This page follows a designed antibody Fv (paired heavy and light variable domains) against an acyl carrier protein from Actinomycetes, possibly one domain of a longer chain. Acyl carrier proteins shuttle growing acyl chains between enzymes during fatty acid and polyketide synthesis.

Target sequence: MYDQIKHLLVSAFHVDVAEVAPEASLEDLGLDSLDIVELAWALETELRVRITDDELAELQQVSAIVQLAQERAANVV

The site is mostly helical, with D32 in a loop. It mixes greasy side chains (L8, F13, L34, V37, W41) with many acids (D32, D35, E38, E46, D53, D54). A binder here has to bury the first group and answer the charge of the second.

Starting design, heavy and light chains: VH: QVQLQQSGAEVKKPGESLKISCEASGYTFTKYLIGWVRQMPGKGLEWMGIIYLDKGTTRYSPPFQGQVTITADRSITTAYLEWSSLKASDTAMYYCARINIREPPRGFDPWGQGTLVTVSS VL: DIQMTQSPDSLAVSLGERATINCESSQTSDFPLLDSYQLAWYQQKPGQPPKLLISWASRRASGVPDRFSGSGSGTSFTLTISSLQAEDVAVYYCQQHFIAIATFGQGTRLEIK

The predicted pose of the binder on its target:
């Protein structure tokens, strides 16, 4: 899950790969509220994980987002 | 029913300022964006920019960056498109449209009825 | 920067016949599902605002007749009208948007032959 989200951030959102770390926030990575909206859609579309833009904005930290994504991926509907 | 109501047609002279409006109704706007689209006479659609009404965050198409200002008033669920100094080349139809950020389908839906802006000396 | 190129620029088709409009994106991504997700088609009849026809490259919007279909992925997308009706005279636009940046194709004018 971490590597998949890292790949999205780097390849789709043009985040510098060297800046992606578990403790990094989305704000530290240069994502604004519109980028976060698009990230929510990318997670649902590519990873089949529903995390809202509000939830992403609250969590901020990559490790927290990865943990939530792992929990929701395990709850396949 | 979801509606976007735009302000009426404008006839202006070069150098004048203008602010046109797009009032949203019939939905909870905090989960949507409003986009502005220009259509010059006989031409296609051009995306100008968008605003996230809840956060006030804007993003502009490069040709329109610094040329127009998109703002909003959350209390009346209204987005605005503003020029500080109109040019004759700003003569066009201007549409606002809603974009859902939470649920598919994504796309601009609905559209406002359009605001015709005529700028002539 | 994504550029969307439609073909043809104009098209004349007989009533009841099939109309096909193509849309090509200037960019590919590692995420063809996300590219398709961001692809929409609009219809603009004379004197009217545009109307959403298709989202997600192939999902018809509410109230859109079954004769309208979309297909494609990656950089190449198609709008098909299986049996043209008189009310389908319009300009058709493809649109792709990502990271809150949208780009419309130049439009395809569809007329009755």
């Amino acid at each position: 899950m971490y590597d998949q989200i890292k790949h999205l951030l780097v390849s789709a959102f043009h985040v510098d790969v060297a800046e992606v770390a578990p403790e990094a926030s989305l704000e530290d990575l240069g994502l604004d509220s519109l980028d976060i909206v698009e990230l929510a859609w990318a997670l649902e579309t590519e990873l089949r994980v529903r995390i809202t833009d509000d939830e992403l904005a609250e969590l901020q930290q990559v490790s927290a987002i990865v943990q939530l994504a792992q929990e929701r991926a395990a709850n396949v509907v | 029913q979801v509606q976007l109501q735009q302000s009426g047609a404008e006839v202006k002279k070069p150098g004048e300022s203008l602010k046109i409006s797009c009032e949203a109704s019939g939905y909870t706007f905090t989960k949507y964006l409003i986009g502005w689209v220009r259509q010059m006479p006989g031409k296609g659609l051009e995306w100008m920019g968008i605003i996230y009404l809840d956060k006030g965050t804007t993003r502009y198409s490069p040709p329109f960056q610094g040329q127009v200002t998109i703002t909003a008033d959350r209390s009346i669920t209204t987005a605005y498109l503003e020029w500080s100094s109109l040019k004759a080349s700003d003569t066009a139809m201007y549409y606002c449209a809603r974009i859902n950020i939470r649920e598919p389908p994504r796309g601009f839906d609905p559209w406002g009825q359009g605001t015709l802006v005529t700028v002539s000396s | 920067d994504i550029q969307m190129t439609q073909s043809p620029d104009s098209l004349a088709v007989s009533l009841g016949e099939r109309a096909t409009i193509n849309c090509e994106s200037s960019q590919t991504s590692d995420f063809p599902l996300l590219d398709s997700y961001q692809l929409a088609w609009y219809q603009q009849k004379p004197g009217q605002p545009p109307k959403l026809l298709i989202s997600w490259a192939s999902r018809r919007a509410s109230g859109v007749p079954d004769r309208f279909s979309g297909s494609g992925s990656g950089t190449s997308f198609t709008l098909t009208i299986s049996s043209l009706q008189a009310e389908d005279v319009a300009v058709y636009y493809c649109q792709q948007h990502f990271i809150a940046i949208a780009t419309f194709g130049q439009g395809t004018r569809l007329e009755i032959k």

Numbering runs sequentially along each chain as shown, not by an antibody scheme. All structures and binding effects on this page are computed predictions; none has been measured.

In the starting model, heavy R59 forms salt bridges with target D32 and D35, heavy R102 with D53, and heavy R106 with E38. Light F31 covers H7, L8, S11, A12 and E46. Each trial below is compared with the baseline, the best design so far.

## Trial 1

The replacements are heavy Y52F, R102N and E103L, plus light A100Y. In the baseline, heavy Y52 (CDR-H2) packs against target S33 and L34, heavy R102 (CDR-H3) pairs with D53, heavy E103 only grazes W41, and light A100 (CDR-L3) rests on L34.

When introduced into this binder, the set is predicted to have no real effect on binding, so the baseline stays. F52 keeps its contacts and adds V37, L103 covers W41, and Y100 moves to E38. N102 loses D53, but heavy K31 now pairs with that acid, which may compensate.

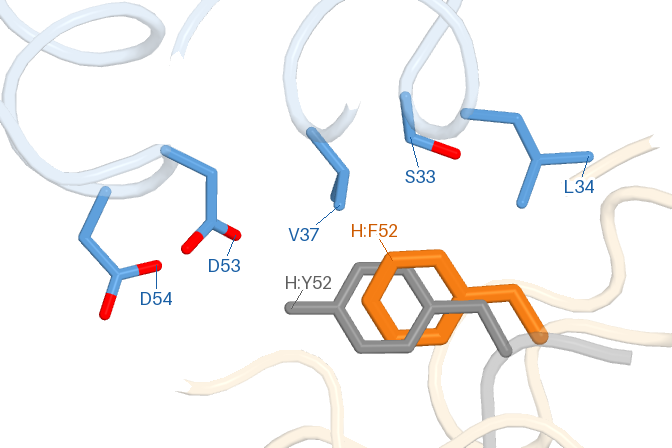
Heavy Y52F near target S33, L34, V37, D53 and D54, with the old side chain gray, the new one orange and the target blue. Each close-up shows one of several predicted models, with close polar atoms joined by dashes; the text counts only contacts that most of the models share.

## Trial 2

The replacements are heavy R59Y and light L34D. Heavy R59 (CDR-H2) bridges D32 and D35 and lies on L34; light L34 (CDR-L1) packs on A42, T45 and E46, with a backbone hydrogen bond to E46.

Model output for the pair: severely impaired binding to the target. The baseline stays. Neither new residue has a reliable modelled position. A plausible reason is charge: one replacement removes a positive group facing two acids, and the other brings an acid near E46. The trial cannot separate them.

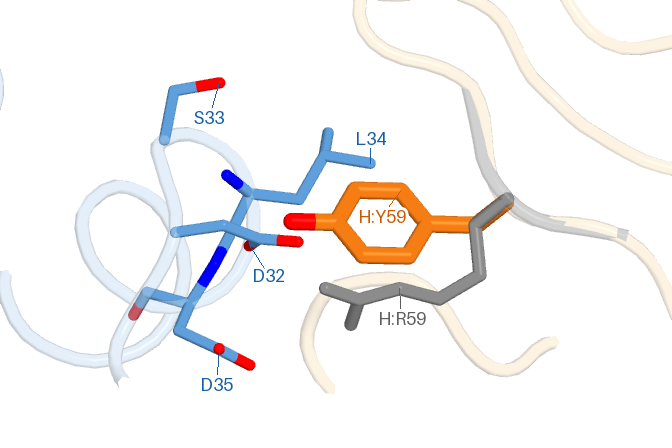
Heavy R59Y, laid onto the earlier design's pose, near target D32, S33, L34 and D35.

## Trial 3

The replacements are heavy Y52F, K55L, T57S and I101Y. Y52 touches S33 and L34, K55 packs on S33, and T57 hydrogen-bonds to S33 while resting on L34, all from CDR-H2. I101 (CDR-H3) packs on V37 and makes a backbone hydrogen bond to W41.

Together these make predicted binding weaker, and the baseline stays. Yet the modelled contacts hardly change: F52 adds V37, and the other three keep their partners. The contacts do not explain the loss.

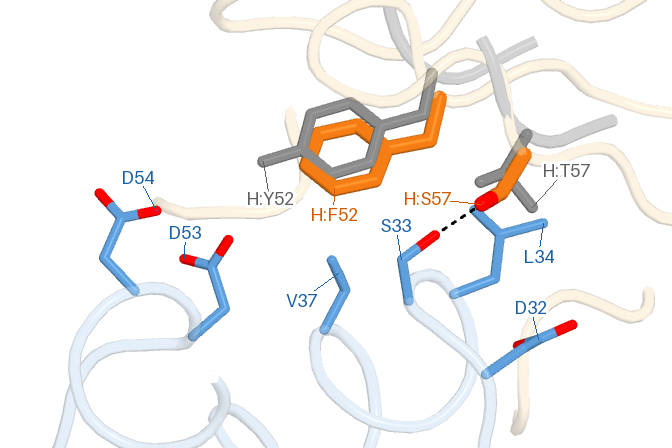
Heavy Y52F and T57S near target D32, S33, L34, V37, D53 and D54.

## Trial 4

The replacements are heavy L33I and K55Y, with light F98Y and A100F. Heavy L33 (CDR-H1) packs on L34 and heavy K55 on S33. In CDR-L3, light F98 covers A12 and F13, and light A100 touches L34.

The quadruple mutant should bind about as the baseline does, so the baseline stays. I33 and Y55 keep their old partners, Y98 hydrogen-bonds to the backbone of A12, and F100 spreads over L34, V37 and E38. The larger F100 may offset the W41 contact that heavy P104 loses.

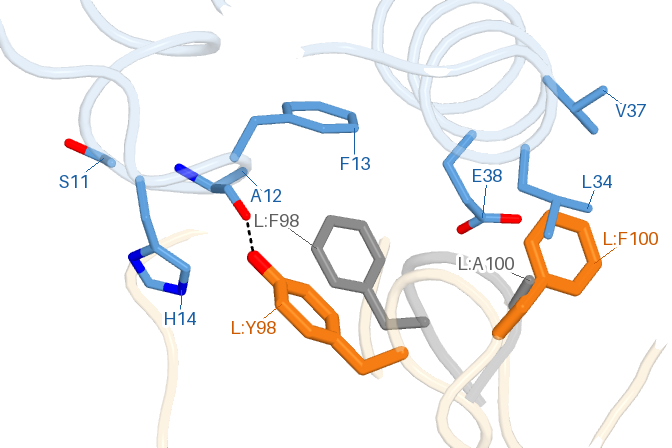
Light A100F and F98Y near target S11, A12, F13, H14, L34, V37 and E38.

## Trial 5

The replacements are heavy P104L and light F98Y. Heavy P104 (CDR-H3) packs on W41, and light F98 on A12 and F13.

If both are made, the binder is expected to bind the target about equally well, and the baseline stays. L104 still packs on W41, while Y98 again bonds to the backbone of A12. That polar contact probably makes up for the hydrophobic cover lost over F13.

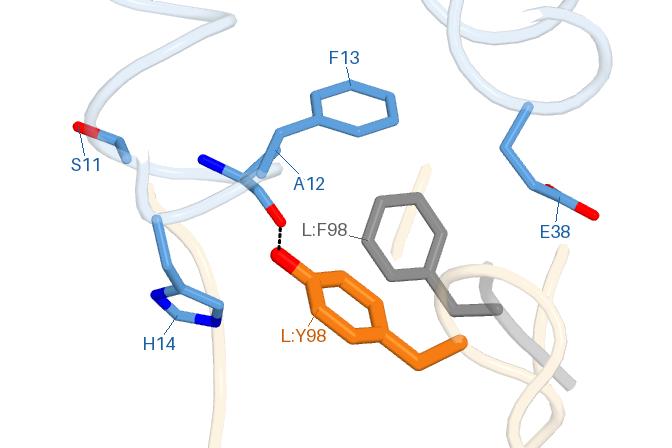
Light F98Y near target S11, A12, F13, H14 and E38.

## Trial 6

The replacements are heavy Y52M, T57Q and R106K, plus light Y37F. Y52 packs on S33 and L34; T57 hydrogen-bonds to S33 and touches L34; R106 (CDR-H3) bridges E38 and covers W41; light Y37 (CDR-L1) packs on W41 and hydrogen-bonds to it.

When introduced into this binder, the set is predicted to leave binding much as it was. The baseline stays. M52 adds V37, Q57 rests on D32 and L34, and F37 keeps W41 without the hydrogen bond. K106 has no lasting contact, but heavy K55 now pairs with D54, one salt bridge perhaps standing in for another.

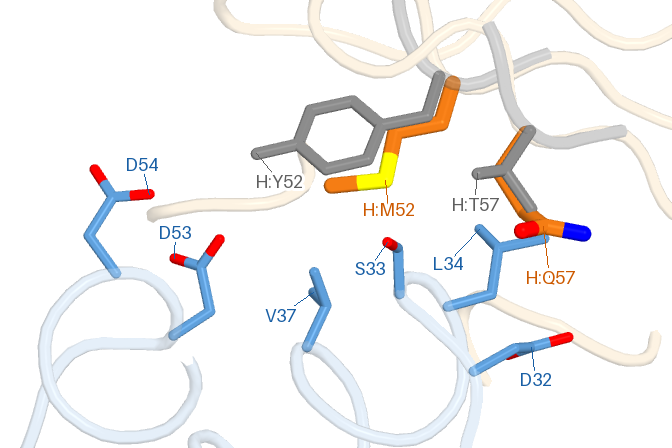
Heavy Y52M and T57Q near target D32, S33, L34, V37, D53 and D54.

## Trial 7

The replacements are all in the light chain: D30N, L34I, Y37G and I99F. D30 packs on H7; L34 on A42, T45 and E46; Y37 on W41; and I99 (CDR-L3) on F13 and E38.

Model output for the set: improved binding to the target. It becomes the new baseline. F99 now covers A12 and F13, I34 shifts onto W41 and A42, and light W56 (CDR-L2) reaches T45. N30 and G37 make little contact. The aromatic F99 probably suits this hydrophobic patch, though no single replacement can be credited.

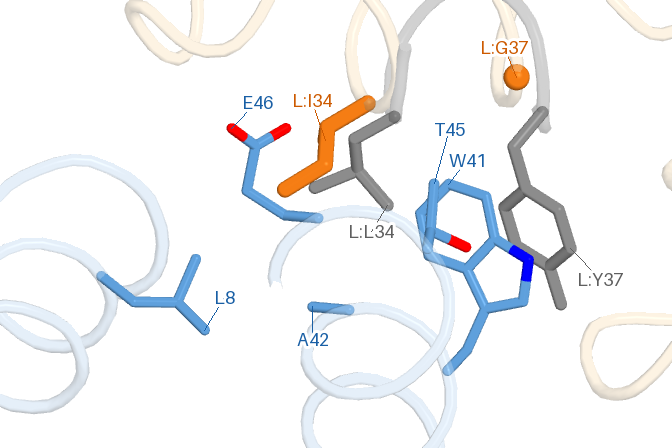
Light L34I and Y37G near target L8, W41, A42, T45 and E46.

## Trial 8

The replacements are light I34L and G37Y, restoring two starting residues. I34 packs on W41 and A42, while G37 only skims W41.

These two make predicted binding weaker, and the baseline stays. L34 returns to A42 and E46, and Y37 packs on W41, but W56 loses T45. The bulkier Y37 may crowd out that arrangement. The I34 and G37 pair therefore seems to matter to the preceding gain.

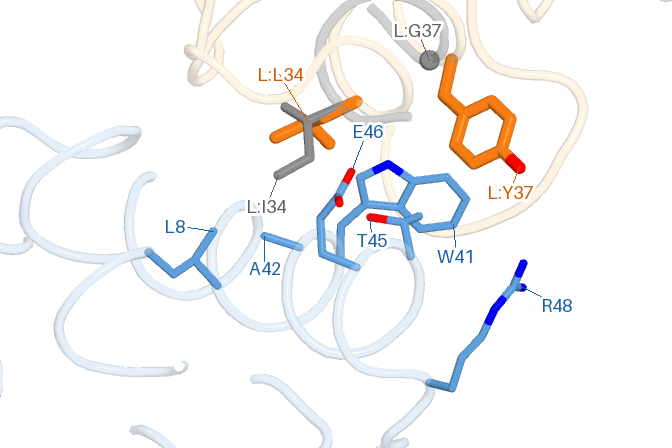
Light I34L and G37Y near target L8, W41, A42, T45, E46 and R48.

## Trial 9

The replacements are heavy P104L and light Q38S. In the current baseline P104 has no lasting target contact, while light Q38 (CDR-L1) packs on W41.

The double mutant should bind the target more avidly than the baseline, and it replaces it. L104 still has no steady contact in this model, and S38 merely brushes W41. The contacts do not account for the gain.

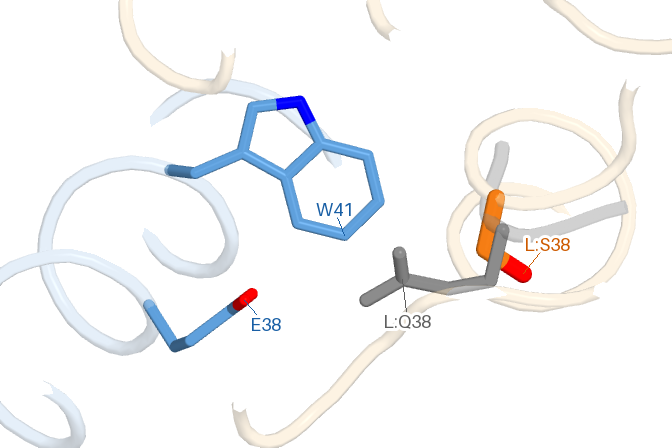
Light Q38S near target E38 and W41.

## Trial 10

The replacements are heavy Y52D and I99E. Y52 packs on S33, L34 and V37 and hydrogen-bonds to D53; heavy I99 (CDR-H3) has no steady contact.

If both are made, the binder is predicted to bind the target better, and this version becomes the baseline. D52 makes only slight contact and E99 none. Elsewhere, heavy K55 pairs with D54, I101 packs on W41 and R102 on D53. Those gains may outweigh the lost tyrosine contacts.

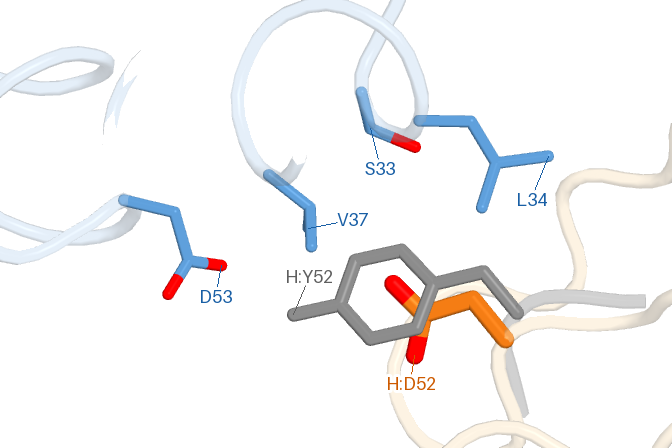
Heavy Y52D near target S33, L34, V37 and D53.

## Trial 11

The replacements are light F31L, S38Y, F99S and A100R. F31 spans H7, L8, S11, A12 and E46; S38 grazes W41; F99 packs on A12 and F13; A100 touches L34 and makes a backbone hydrogen bond to E38.

When introduced into this binder, the set is predicted to impair binding severely. The baseline stays. L31 keeps only L8 and E46, and S99 hardly meets the target. Y38 packs on W41, and R100 gains a salt bridge with D35 and a hydrogen bond to the backbone of G30. Losing two aromatic side chains probably costs more than these additions return.

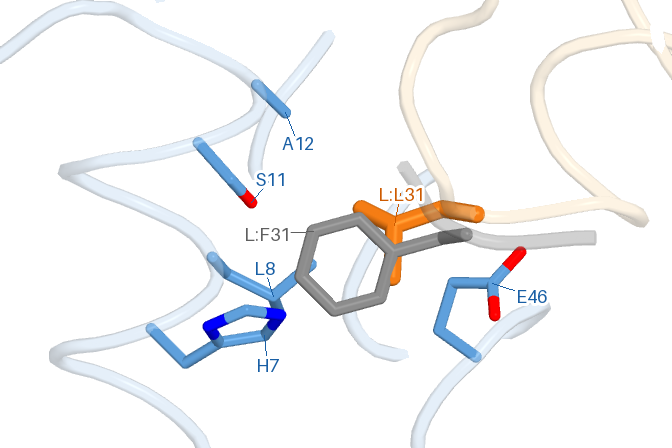
Light F31L near target H7, L8, S11, A12 and E46.

## Trial 12

The replacements are heavy N100D and light N30D. Neither asparagine has a steady target contact in the baseline.

Model output for the pair: impaired binding to the target. The baseline stays. D100 remains without contact and D30 only brushes S11. Both add negative charge facing an acidic protein, but so did the replacements in trial 10, so the cause is unclear.

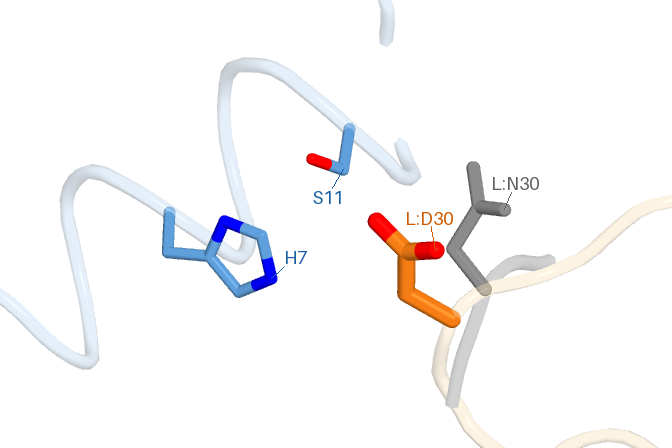
Light N30D near target H7 and S11.

## Trial 13

The replacements are heavy R102E with light G37A, S38L and F99N. R102 pairs with D53, G37 and S38 graze W41, and F99 covers A12 and F13.

Together they make predicted binding far weaker, and the baseline stays. E102 and L38 have no steady contact, and A37 barely meets T45. N99 hydrogen-bonds to H14 and, through its backbone, to E38. The likeliest costs are an acid placed where a base had faced D53, and the loss of an aromatic ring, though the trial does not divide them.

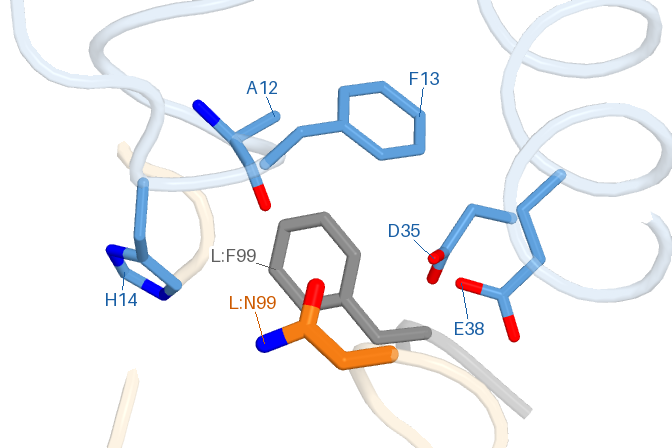
Light F99N near target A12, F13, H14, D35 and E38.

## Trial 14

The replacements are heavy K55A and T57S. K55 packs on S33 and pairs with D54; T57 hydrogen-bonds to S33 and rests on L34.

The double mutant should bind the target about as the baseline does, so the baseline stays. A55 scarcely touches S33, but S57 keeps both contacts of T57, presumably because it retains the hydroxyl. The K55 salt bridge looks dispensable here.

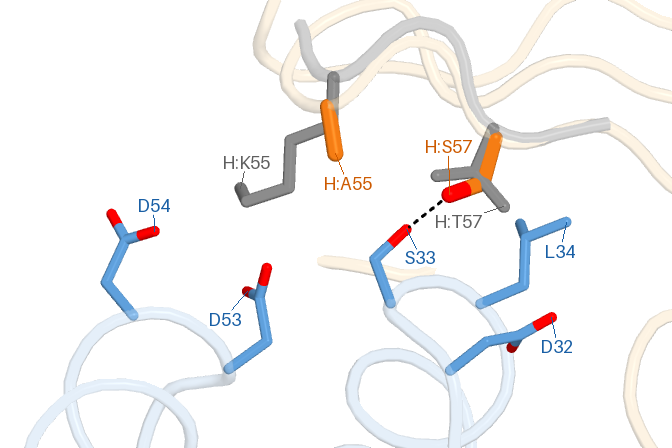
Heavy T57S and K55A near target D32, S33, L34, D53 and D54.

## Trial 15

The replacements are heavy R102H and light F31H. R102 packs on D53 and pairs with it, while F31 covers its five-residue patch.

If both are made, the binder is expected to bind the target much worse. The baseline stays. H102 still packs on D53 without the salt bridge; H31 keeps L8 and E46 and hydrogen-bonds to S11. Histidine is smaller and more polar than phenylalanine, which probably suits this patch poorly, but the shares of the two replacements are unknown.

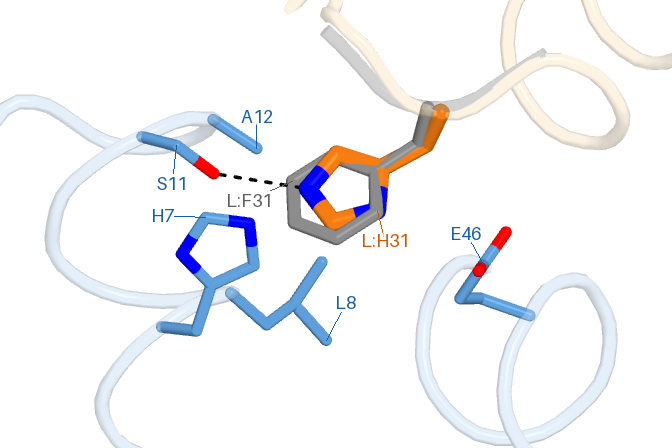
Light F31H near target H7, L8, S11, A12 and E46.

## Trial 16

The replacements are light S29T and F31I. S29 (CDR-L1) only skims S11, while F31 covers H7, L8, S11, A12 and E46.

When introduced into this binder, the pair is predicted to impair binding severely, and the baseline stays. T29 has no lasting contact and I31 keeps only E46. Since S29 contributes little, the lost aromatic surface is the likelier cause.

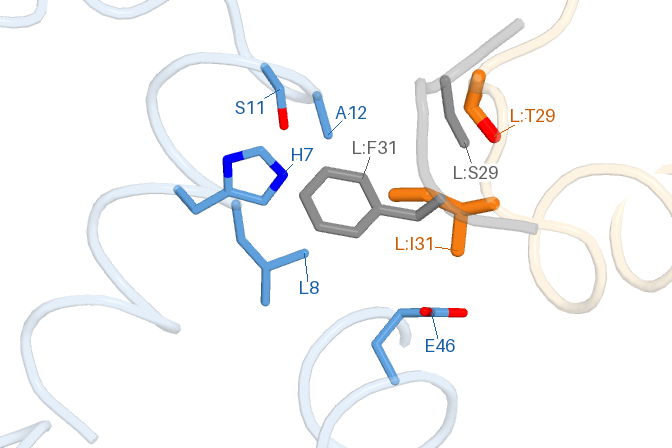
Light F31I and S29T near target H7, L8, S11, A12 and E46.

## What this target wants from a binder

The best design is the one set in trial 10, predicted to bind far better than the start, with moderate confidence in its modelled interface.

Final design, heavy and light chains: VH: QVQLQQSGAEVKKPGESLKISCEASGYTFTKYLIGWVRQMPGKGLEWMGIIDLDKGTTRYSPPFQGQVTITADRSITTAYLEWSSLKASDTAMYYCARENIRELPRGFDPWGQGTLVTVSS VL: DIQMTQSPDSLAVSLGERATINCESSQTSNFPLIDSGSLAWYQQKPGQPPKLLISWASRRASGVPDRFSGSGSGTSFTLTISSLQAEDVAVYYCQQHFFAIATFGQGTRLEIK

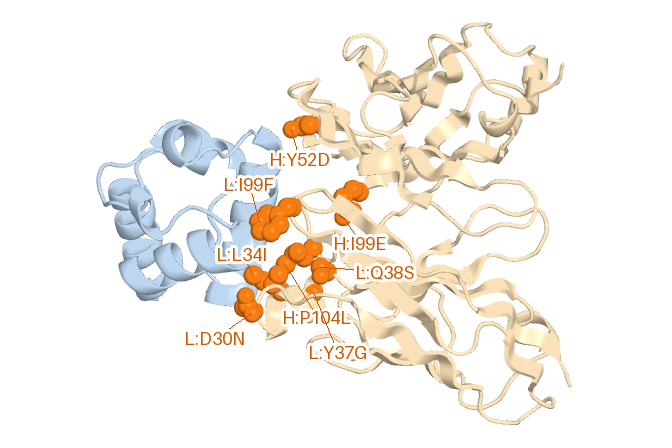
The whole final complex, with target pale blue, binder pale orange and side chains that differ from the start as orange spheres.

The predictions favor aromatic side chains from the light chain against the hydrophobic helix surface. F31 is the clearest case: leucine, histidine and isoleucine there all appear in much weaker designs, though always with company. F99 covers A12 and F13, and serine or asparagine there also accompanies large losses. Nearby, I34 with a small G37 is favored over L34 with Y37.

On the heavy chain, the acids call for positive charge. R59 faces D32 and D35, and its one replacement came in a much weaker pair. R102 faces D53; asparagine was tolerated early on, but glutamate and histidine accompany large losses later. I101, against V37, E38 and W41, is best left alone, since tyrosine there came in a weaker set.

Other positions are more forgiving. Heavy 55 accepts alanine or tyrosine, and heavy 57 accepts serine or glutamine. Heavy 52 tolerates phenylalanine or methionine, and aspartate there is part of an improved design. What to avoid is trimming or polarizing the light-chain aromatics, and giving up the arginines that answer the target's acids. Added negative charge gives mixed results and deserves caution, not a ban.